Shaping a minibinder for an NADPH-dependent FMN reductase

A tryptophan juts from a helix of our target, an NADPH-dependent FMN reductase from Burkholderiales, amid leucines and scattered charges. Our binder has 64 residues and two helices. Every structure and binding effect here is computed rather than measured.

Target sequence: MPIVFISGSPQARSRSNALLDVVRNHVVAHGATVEDVRARELPPDSLLNLEFDAPPVKAALGRVERANAVVIATPIYKASYTGLLKSFLDLLPQDGLKDKVVLPIATGGSPAHLLAIDYAIKPVLTALGARWIVGSVYASDAQIAKRDDGGYQPDAEIAARLAEASSLLLEAIEWPRARRERAAGLALELAA

Starting binder: SYMSEEEYNQLLKTYQEASDALDEYQFRAMRDGDPEALEKARELQQLVAQLMDILLRYEEEKAQ

Predicted complex (target, then binder):
């Protein structure tokens, strides 16, 4: 069962997408099957009008449904994840992240945006049924240098954090379902 | 009373370290079924929540 990568960035070339790609490349190099959902590529009318049956939306929702793990990357805009990301998440079923390992990744302009993972992102993931949220990664814009080709590259610290998070994700998806359910229950207890 | 910017940045670093430790102990508890790791994770969760509250109050005060 695949790992789905969800991009909440409104731009194809972005710092958050570069971090998402580091994790994606790492898990592919270790033999994982991957799927992608790029919220910016979904029809805006379908996202804003909750058109669950629109073919590109239905396909994207199917990728999430089939996945064992979900990696979500977003820039922090106005103290939170993007409205674009939220518009896609609003289309998921009530428990759409139940039984999945989730890795949130965020980027932002200040060190304090680190806090948004806990006060904004994780509550939405939990409301969607996510009970095991693995080693979240925040990087400031200063830690993600723009390359000459217009892409972005994280510094060594962030690269190491992404590699560690990727390894934990790969380990967790190999666990028997009963262990993943127990882990999800424990995470819910800690969140209370 | 207001924290200095240096104190705030140190507290933010402490928050990140506590969050990382929480993730590590939570992962160990789940992987190994280790009740001591679970209890440590609970302590760290409380610390993380307290640090978050302090840091967010400072951000609200700075915005005013």
């Amino acid at each position: 069962m695949p790992i789905v990568f969800i991009s909440g960035s409104p731009q194809a070339r972005s710092r958050s997408n570069a971090l998402l790609d580091v994790v994606r490349n790492h898990v592919v190099a270790h033999g994982a099957t991957v799927e992608d959902v790029r919220a910016r590529e979904l029809p805006p009318d379908s996202l804003l009008n909750l058109e669950f049956d629109a073919p590109p939306v239905k396909a994207a929702l199917g990728r999430v449904e089939r996945a064992n793990a979900v990696v979500i990357a977003t820039p922090i805009y106005k103290a939170s994840y993007t409205g674009l990301l939220k518009s896609f998440l609003d289309l998921l079923p009530q428990d759409g992240l139940k039984d999945k390992v989730v890795l949130p990744i965020a980027t932002g302009g200040s060190p304090a945006h680190l806090l948004a993972i806990d006060y904004a992102i994780k509550p939405v993931l939990t409301a969607l049924g996510a009970r095991w949220i693995v080693g979240s990664v925040y990087a400031s814009d200063a830690q993600i240098a723009k390359r000459d080709d217009g892409g972005y590259q994280p510094d060594a610290e962030i690269a190491a954090r992404l590699a560690e998070a990727s390894s934990l994700l790969l380990e967790a998806i190999e666990w028997p379902r009963a262990r993943r359910e127990r882990a999800a229950g424990l995470a819910l207890e800690l969140a209370a | 009373s207001y924290m200095s910017e240096e104190e705030y940045n140190q507290l933010l670093k402490t928050y990140q370290e506590a969050s990382d430790a929480l993730d590590e102990y939570q992962f160990r508890a789940m992987r190994d079924g280790d009740p001591e790791a679970l209890e440590k994770a609970r302590e760290l969760q409380q610390l993380v929540a307290q640090l978050m509250d302090i840091l967010l109050r400072y951000e609200e005060e700075k915005a005013q």

Each round alters the parent sequence, the best design so far, and only improvements carry forward. Replaced residues belong to the binder, and the partners they touch belong to the target.

Problem 1. E24R replaces a first-helix glutamate with no steady partner, and Q45R a second-helix glutamine resting on Leu190. Is predicted binding stronger or weaker?

Solution. Stronger, so both are kept. Binder Arg45 still touches Leu190, hydrogen-bonds to its backbone and reaches Ala191, while Arg24 has no steady partner. Arginine's reach may help, though neither replacement is tested alone.

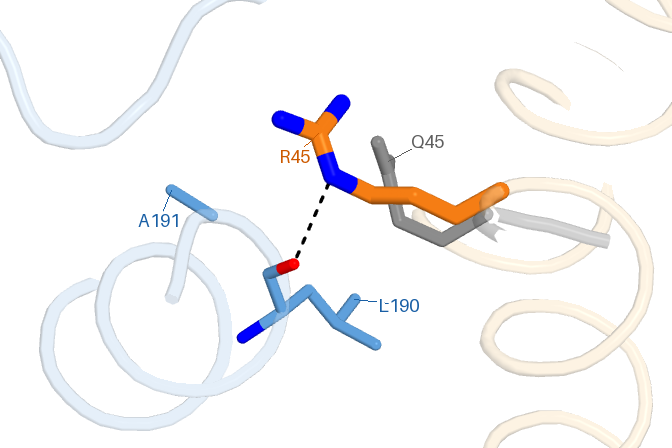
Q45R beside Leu190 and Ala191, with the old side chain gray, the new orange and target residues blue. These views use one predicted model apiece and draw its polar contacts as dashes; a bond that most other predictions lack is treated as absent in the text.

Problem 2. R31L replaces a first-helix arginine lying against Trp175. R42Y replaces a second-helix arginine that touches Leu190 and forms a salt bridge with Glu189. How does modelled binding change?

Solution. It erodes sharply. The leucine meets Glu171 and Trp175, but the tyrosine only grazes Leu190. Removing positive charges near target glutamates may be the cost.

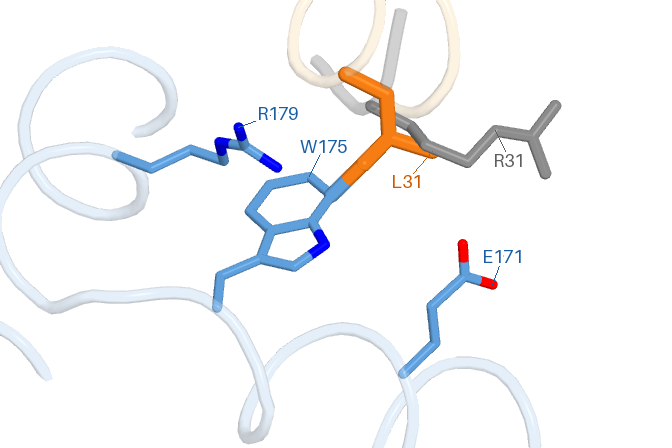
R31L with target Glu171, Trp175 and Arg179.

Problem 3. Y2F alters a loop residue without steady contacts, and Y8F a first-helix tyrosine grazing Ala112 and Leu115. On the second helix, L38V alters a contact with Leu190, and E59L a glutamate skimming Ala112. True or false: these are predicted to favor binding.

Solution. True, and all join the parent sequence. Binder Phe8 and Leu59 settle against Ala112, Val38 meets Leu186, and Phe2 stays free. Nonpolar groups plausibly suit alanine's methyl better than a hydroxyl or carboxylate does.

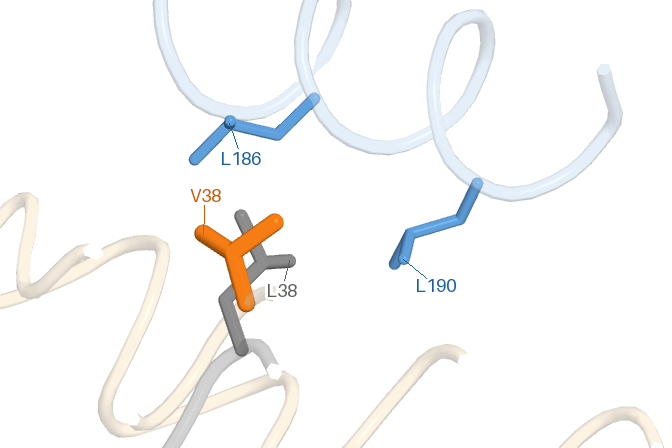
L38V near target Leu186 and Leu190.

Problem 4. Q26E changes a first-helix glutamine against Leu190, and L56F a second-helix leucine against Tyr119. Does the variant lose predicted affinity?

Solution. Yes. Both keep their partners, although binder Phe27 loses Val134. A charge beside leucine could be unwelcome, but the contacts explain little.

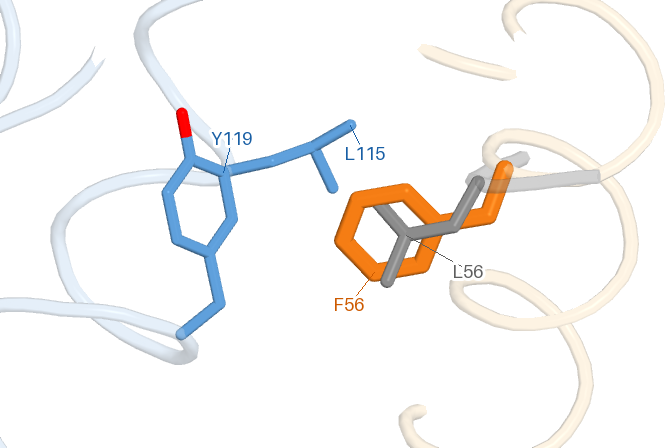
L56F with target Leu115 and Tyr119.

Problem 5. On the first helix, L12W replaces a leucine nestled among Pro111, Ala112, Leu114 and Leu115. Y15F removes a hydroxyl bonded to Asp118, Q16Y alters a glutamine grazing Glu157 and Arg161, and D20E lengthens Arg161's salt-bridge partner. Would the modelled binder be worse or better?

Solution. Far worse, with no reliable bound arrangement to inspect. Crowding by tryptophan and the missing hydroxyl are plausible causes.

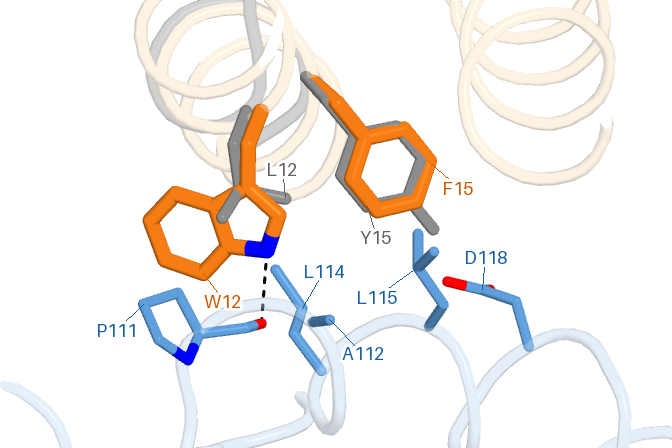
L12W and Y15F with target Pro111, Ala112, Leu114, Leu115 and Asp118.

Problem 6. R24K replaces an arginine that now pairs with Glu164, and R42Y again replaces the arginine against Leu190. Which word fits predicted binding, stronger or weaker?

Solution. Weaker. Lysine preserves the salt bridge, while tyrosine again scarcely reaches Leu190. Its rigid ring may fit less well than arginine's flexible chain.

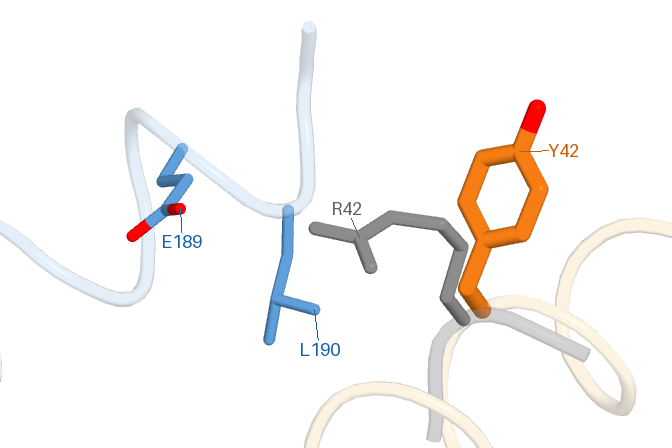
R42Y near target Glu189 and Leu190.

Problem 7. L12M alters the leucine in the Pro111 to Leu115 patch, D20N neutralizes Arg161's partner, and R42D reverses a charge beside Leu190. M52W enlarges a second-helix methionine touching Leu115 and Asp118. What happens to computed binding?

Solution. It falls steeply. Binder Met12 keeps the patch and Trp52 meets Leu115 and Tyr119, but Asn20 only brushes Ser136 and Asp42 has no steady partner. The broken salt bridge probably contributes.

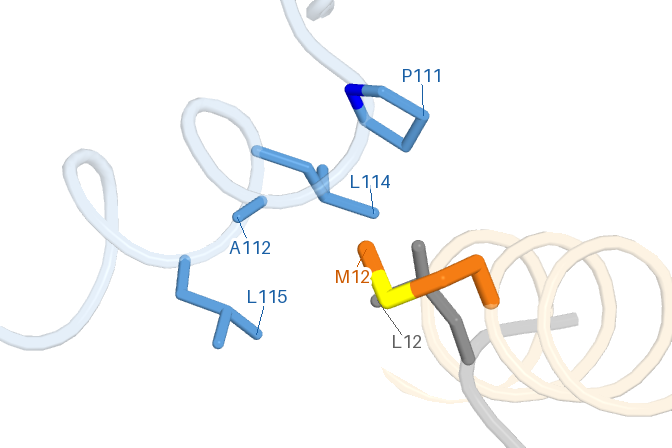
L12M among target Pro111, Ala112, Leu114 and Leu115.

Problem 8. F27Q replaces a first-helix ring surrounded by Trp132, Val134, Leu168, Glu171 and Trp175. With it come L12F in the leucine patch, Q16L near Glu157 and Arg161, and L56E against Tyr119. True or false: the model favors this combination.

Solution. False; it strongly disfavors it and finds no dependable placement. Polar side chains at 27 and 56 likely suit their greasy partners poorly.

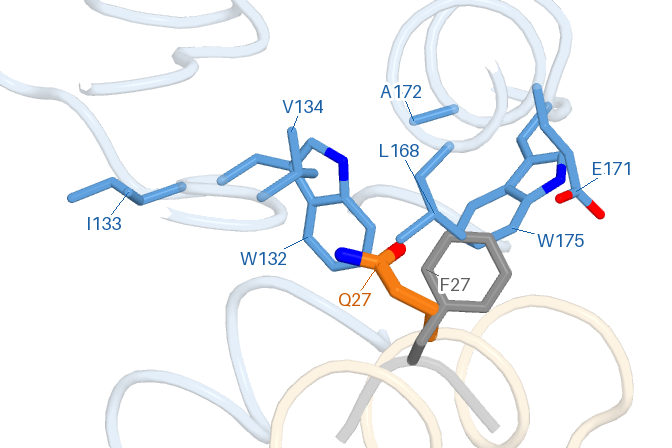
F27Q with target Trp132, Val134, Leu168, Glu171 and Trp175.

Problem 9. M30A shortens a first-helix methionine touching Trp132, Trp175, Ala183 and Ala187. It accompanies L12F in the leucine patch, Q16E near Glu157 and Arg161, and M52V beside Leu115 and Asp118. Is predicted affinity lost?

Solution. Yes. Binder Ala30 retains both tryptophans and Glu16 meets Leu114, but Phe12 loses Ala112 and Val52 loses Leu115. New hydrogen bonds from the binder's backbone to Arg179 and Arg182 apparently cannot offset thinner packing.

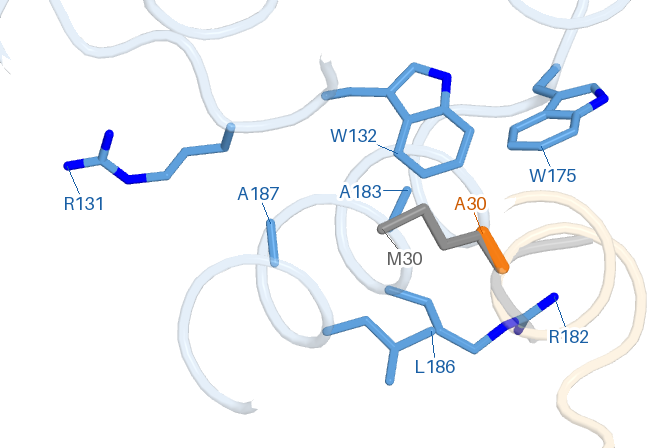
M30A near target Trp132, Trp175, Arg182, Ala183 and Ala187.

Problem 10. F8Y restores a hydroxyl beside Ala112, and D20E lengthens Arg161's partner. R24M replaces the arginine paired with Glu164, and R45E the one against Leu190 and Ala191. Would predicted binding get worse or better?

Solution. Much worse. Binder Glu20 keeps its salt bridge, but Tyr8 only skims Ala112, and Met24 and Glu45 lack steady partners. Undoing earlier gains probably explains the drop.

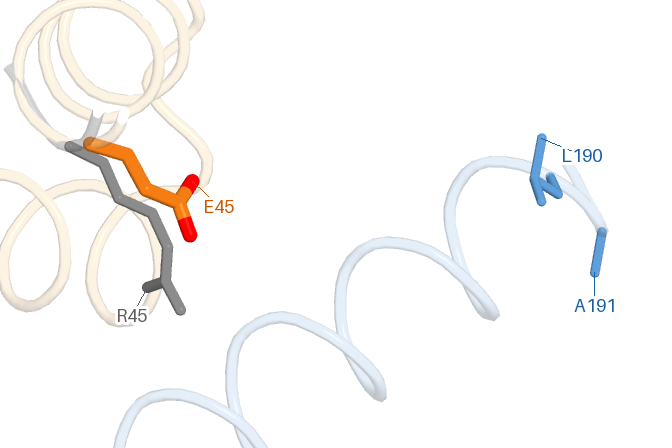
R45E near target Leu190 and Ala191.

Problem 11. F27R and M30Q replace the phenylalanine and methionine that share Trp132 and Trp175. Is modelled binding stronger or weaker?

Solution. Far weaker. Binder Arg27 keeps only Leu168, while Gln30 touches Leu186 and hydrogen-bonds to the backbone of Ala183. Both abandon the tryptophans, whose broad faces seem to prefer nonpolar company.

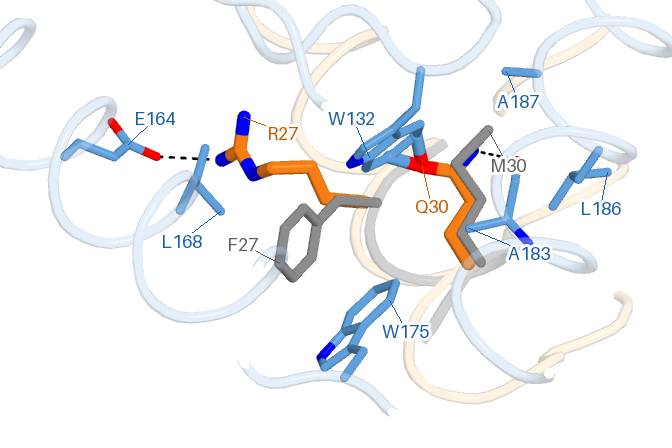
M30Q and F27R with target Trp132, Leu168, Trp175, Ala183 and Leu186.

Problem 12. D20H replaces Arg161's partner, R42N the arginine against Leu190, M52D the methionine on Leu115 and Asp118, and L56F the leucine on Tyr119. How does predicted binding respond?

Solution. It erodes greatly, and the complex cannot be modelled with confidence. Aspartate at 52 could repel Asp118, while histidine is a poor substitute for the acid at 20.

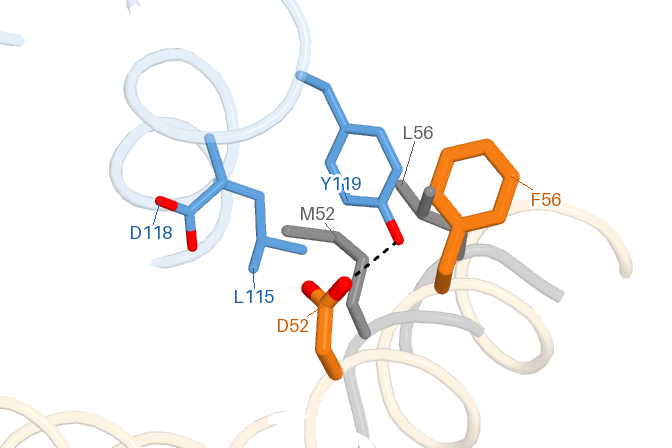
M52D and L56F with target Leu115, Asp118 and Tyr119.

Problem 13. F27R replaces the ring beside the tryptophans and Glu171, and M52V shortens the methionine on Leu115 and Asp118. True or false: this pair is expected to favor binding.

Solution. False; it is heavily disfavored. Binder Arg27 forms a salt bridge with Glu171 but leaves Trp132, Val134 and Trp175, and Val52 loses Leu115. A charge pair seems poor payment for so much nonpolar contact.

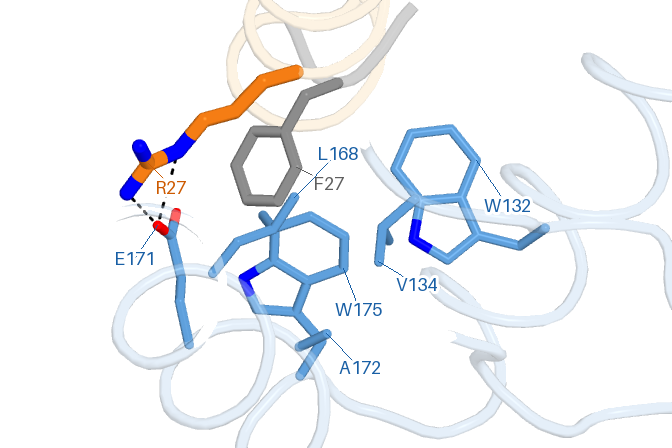
F27R among target Trp132, Val134, Leu168, Glu171 and Trp175.

Problem 14. L12M and D20N return by themselves, altering the leucine in the Pro111 to Leu115 patch and the aspartate paired with Arg161. Does computed affinity drop?

Solution. Yes, greatly. Binder Met12 holds Leu114 and Leu115 but loses Pro111 and Ala112, and Asn20 offers Arg161 only a hydrogen bond. The salt bridge is missing in both rounds with this pair, which suggests that the charge matters, though methionine may share the blame.

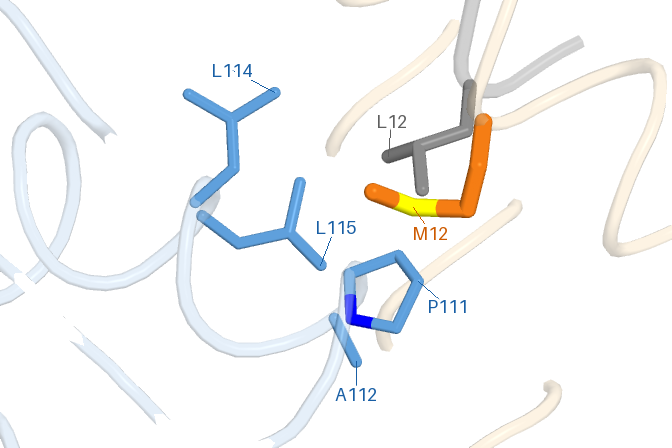
L12M beside target Pro111, Ala112, Leu114 and Leu115.

Problem 15. On the second helix, A41V enlarges an alanine against Leu190, and V48L a valine grazing Asp118. Would the modelled binder be worse or better?

Solution. Better, and both carry forward. Neither new side chain touches the target steadily, yet binder Tyr15 now leans on Asp118 and Met52 reaches Tyr119, as some contact with Leu190 and Ala191 fades. The benefit may be indirect, through how the binder's helices fit together.

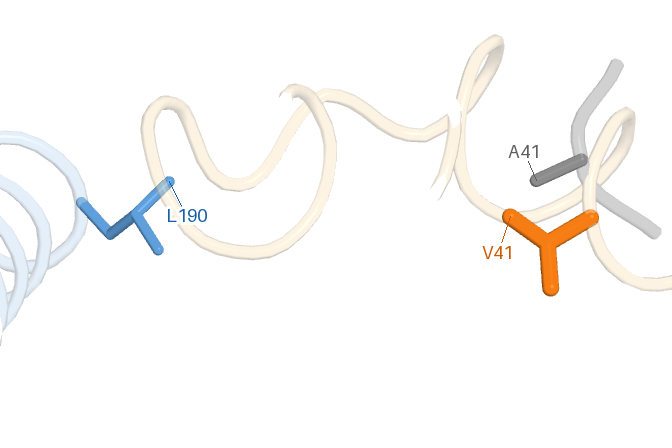
A41V near target Leu190.

Problem 16. M30T replaces the methionine on Trp132 and Trp175, and L55V shortens a second-helix leucine on Leu115. Is predicted binding stronger or weaker?

Solution. Much weaker. Binder Thr30 trades the tryptophans for Ala183 and Leu186, Val55 hardly reaches Leu115, and Leu56 and Leu59 lose their partners. These short, branched side chains probably lack reach and also suit helices less well.

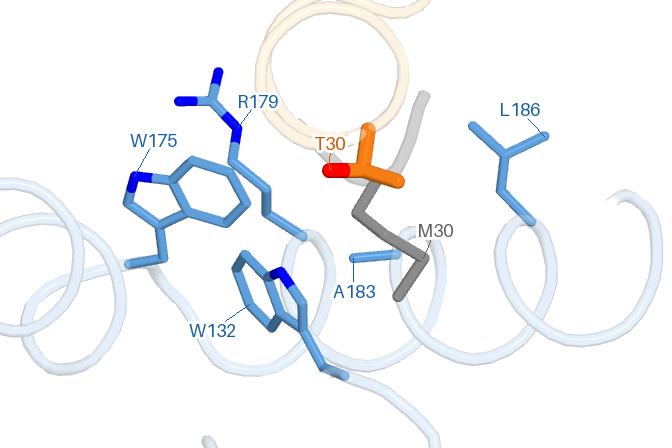
M30T with target Trp132, Trp175, Ala183 and Leu186.

The best design comes from round 15 and carries Y2F, Y8F, E24R, L38V, A41V, Q45R, V48L and E59L. It is predicted to bind far better than the start, with a confidently modelled interface.

Final binder: SFMSEEEFNQLLKTYQEASDALDRYQFRAMRDGDPEAVEKVRELRQLLAQLMDILLRYLEEKAQ

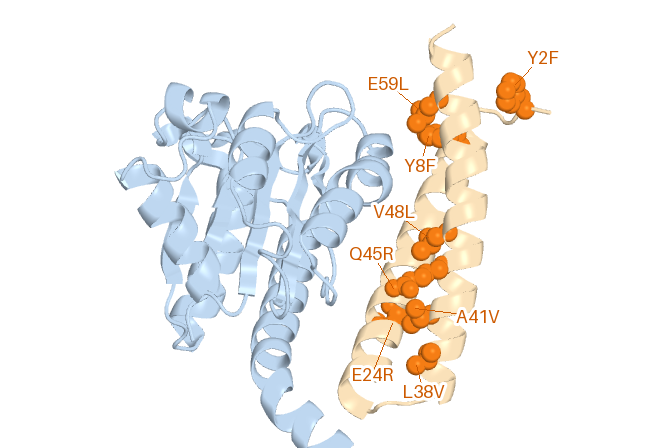
The final complex, with the target pale blue, the binder pale orange and changed side chains as orange spheres.

What does this target want? Because replacements came in groups, single positions remain inferences. The predictions favor an aromatic ring at binder position 27 and methionine at 30, covering the target's Trp132 and Trp175, with the binder's Arg31 alongside. They favor nonpolar side chains across the target's Pro111 to Tyr119 stretch: phenylalanine at 8, methionine at 52, and leucine at 12, 55, 56 and 59. Binder Tyr15 supplies a hydrogen bond to Asp118, and Asp20 a negative charge for Arg161. Arginines at 24, 42 and 45 are worth keeping, although they make no steady contact in the final model. The predictions disfavor polar residues at 27 and 30, bulky rings at 12, shorter side chains at 52 and 55, and loss of the acid at 20.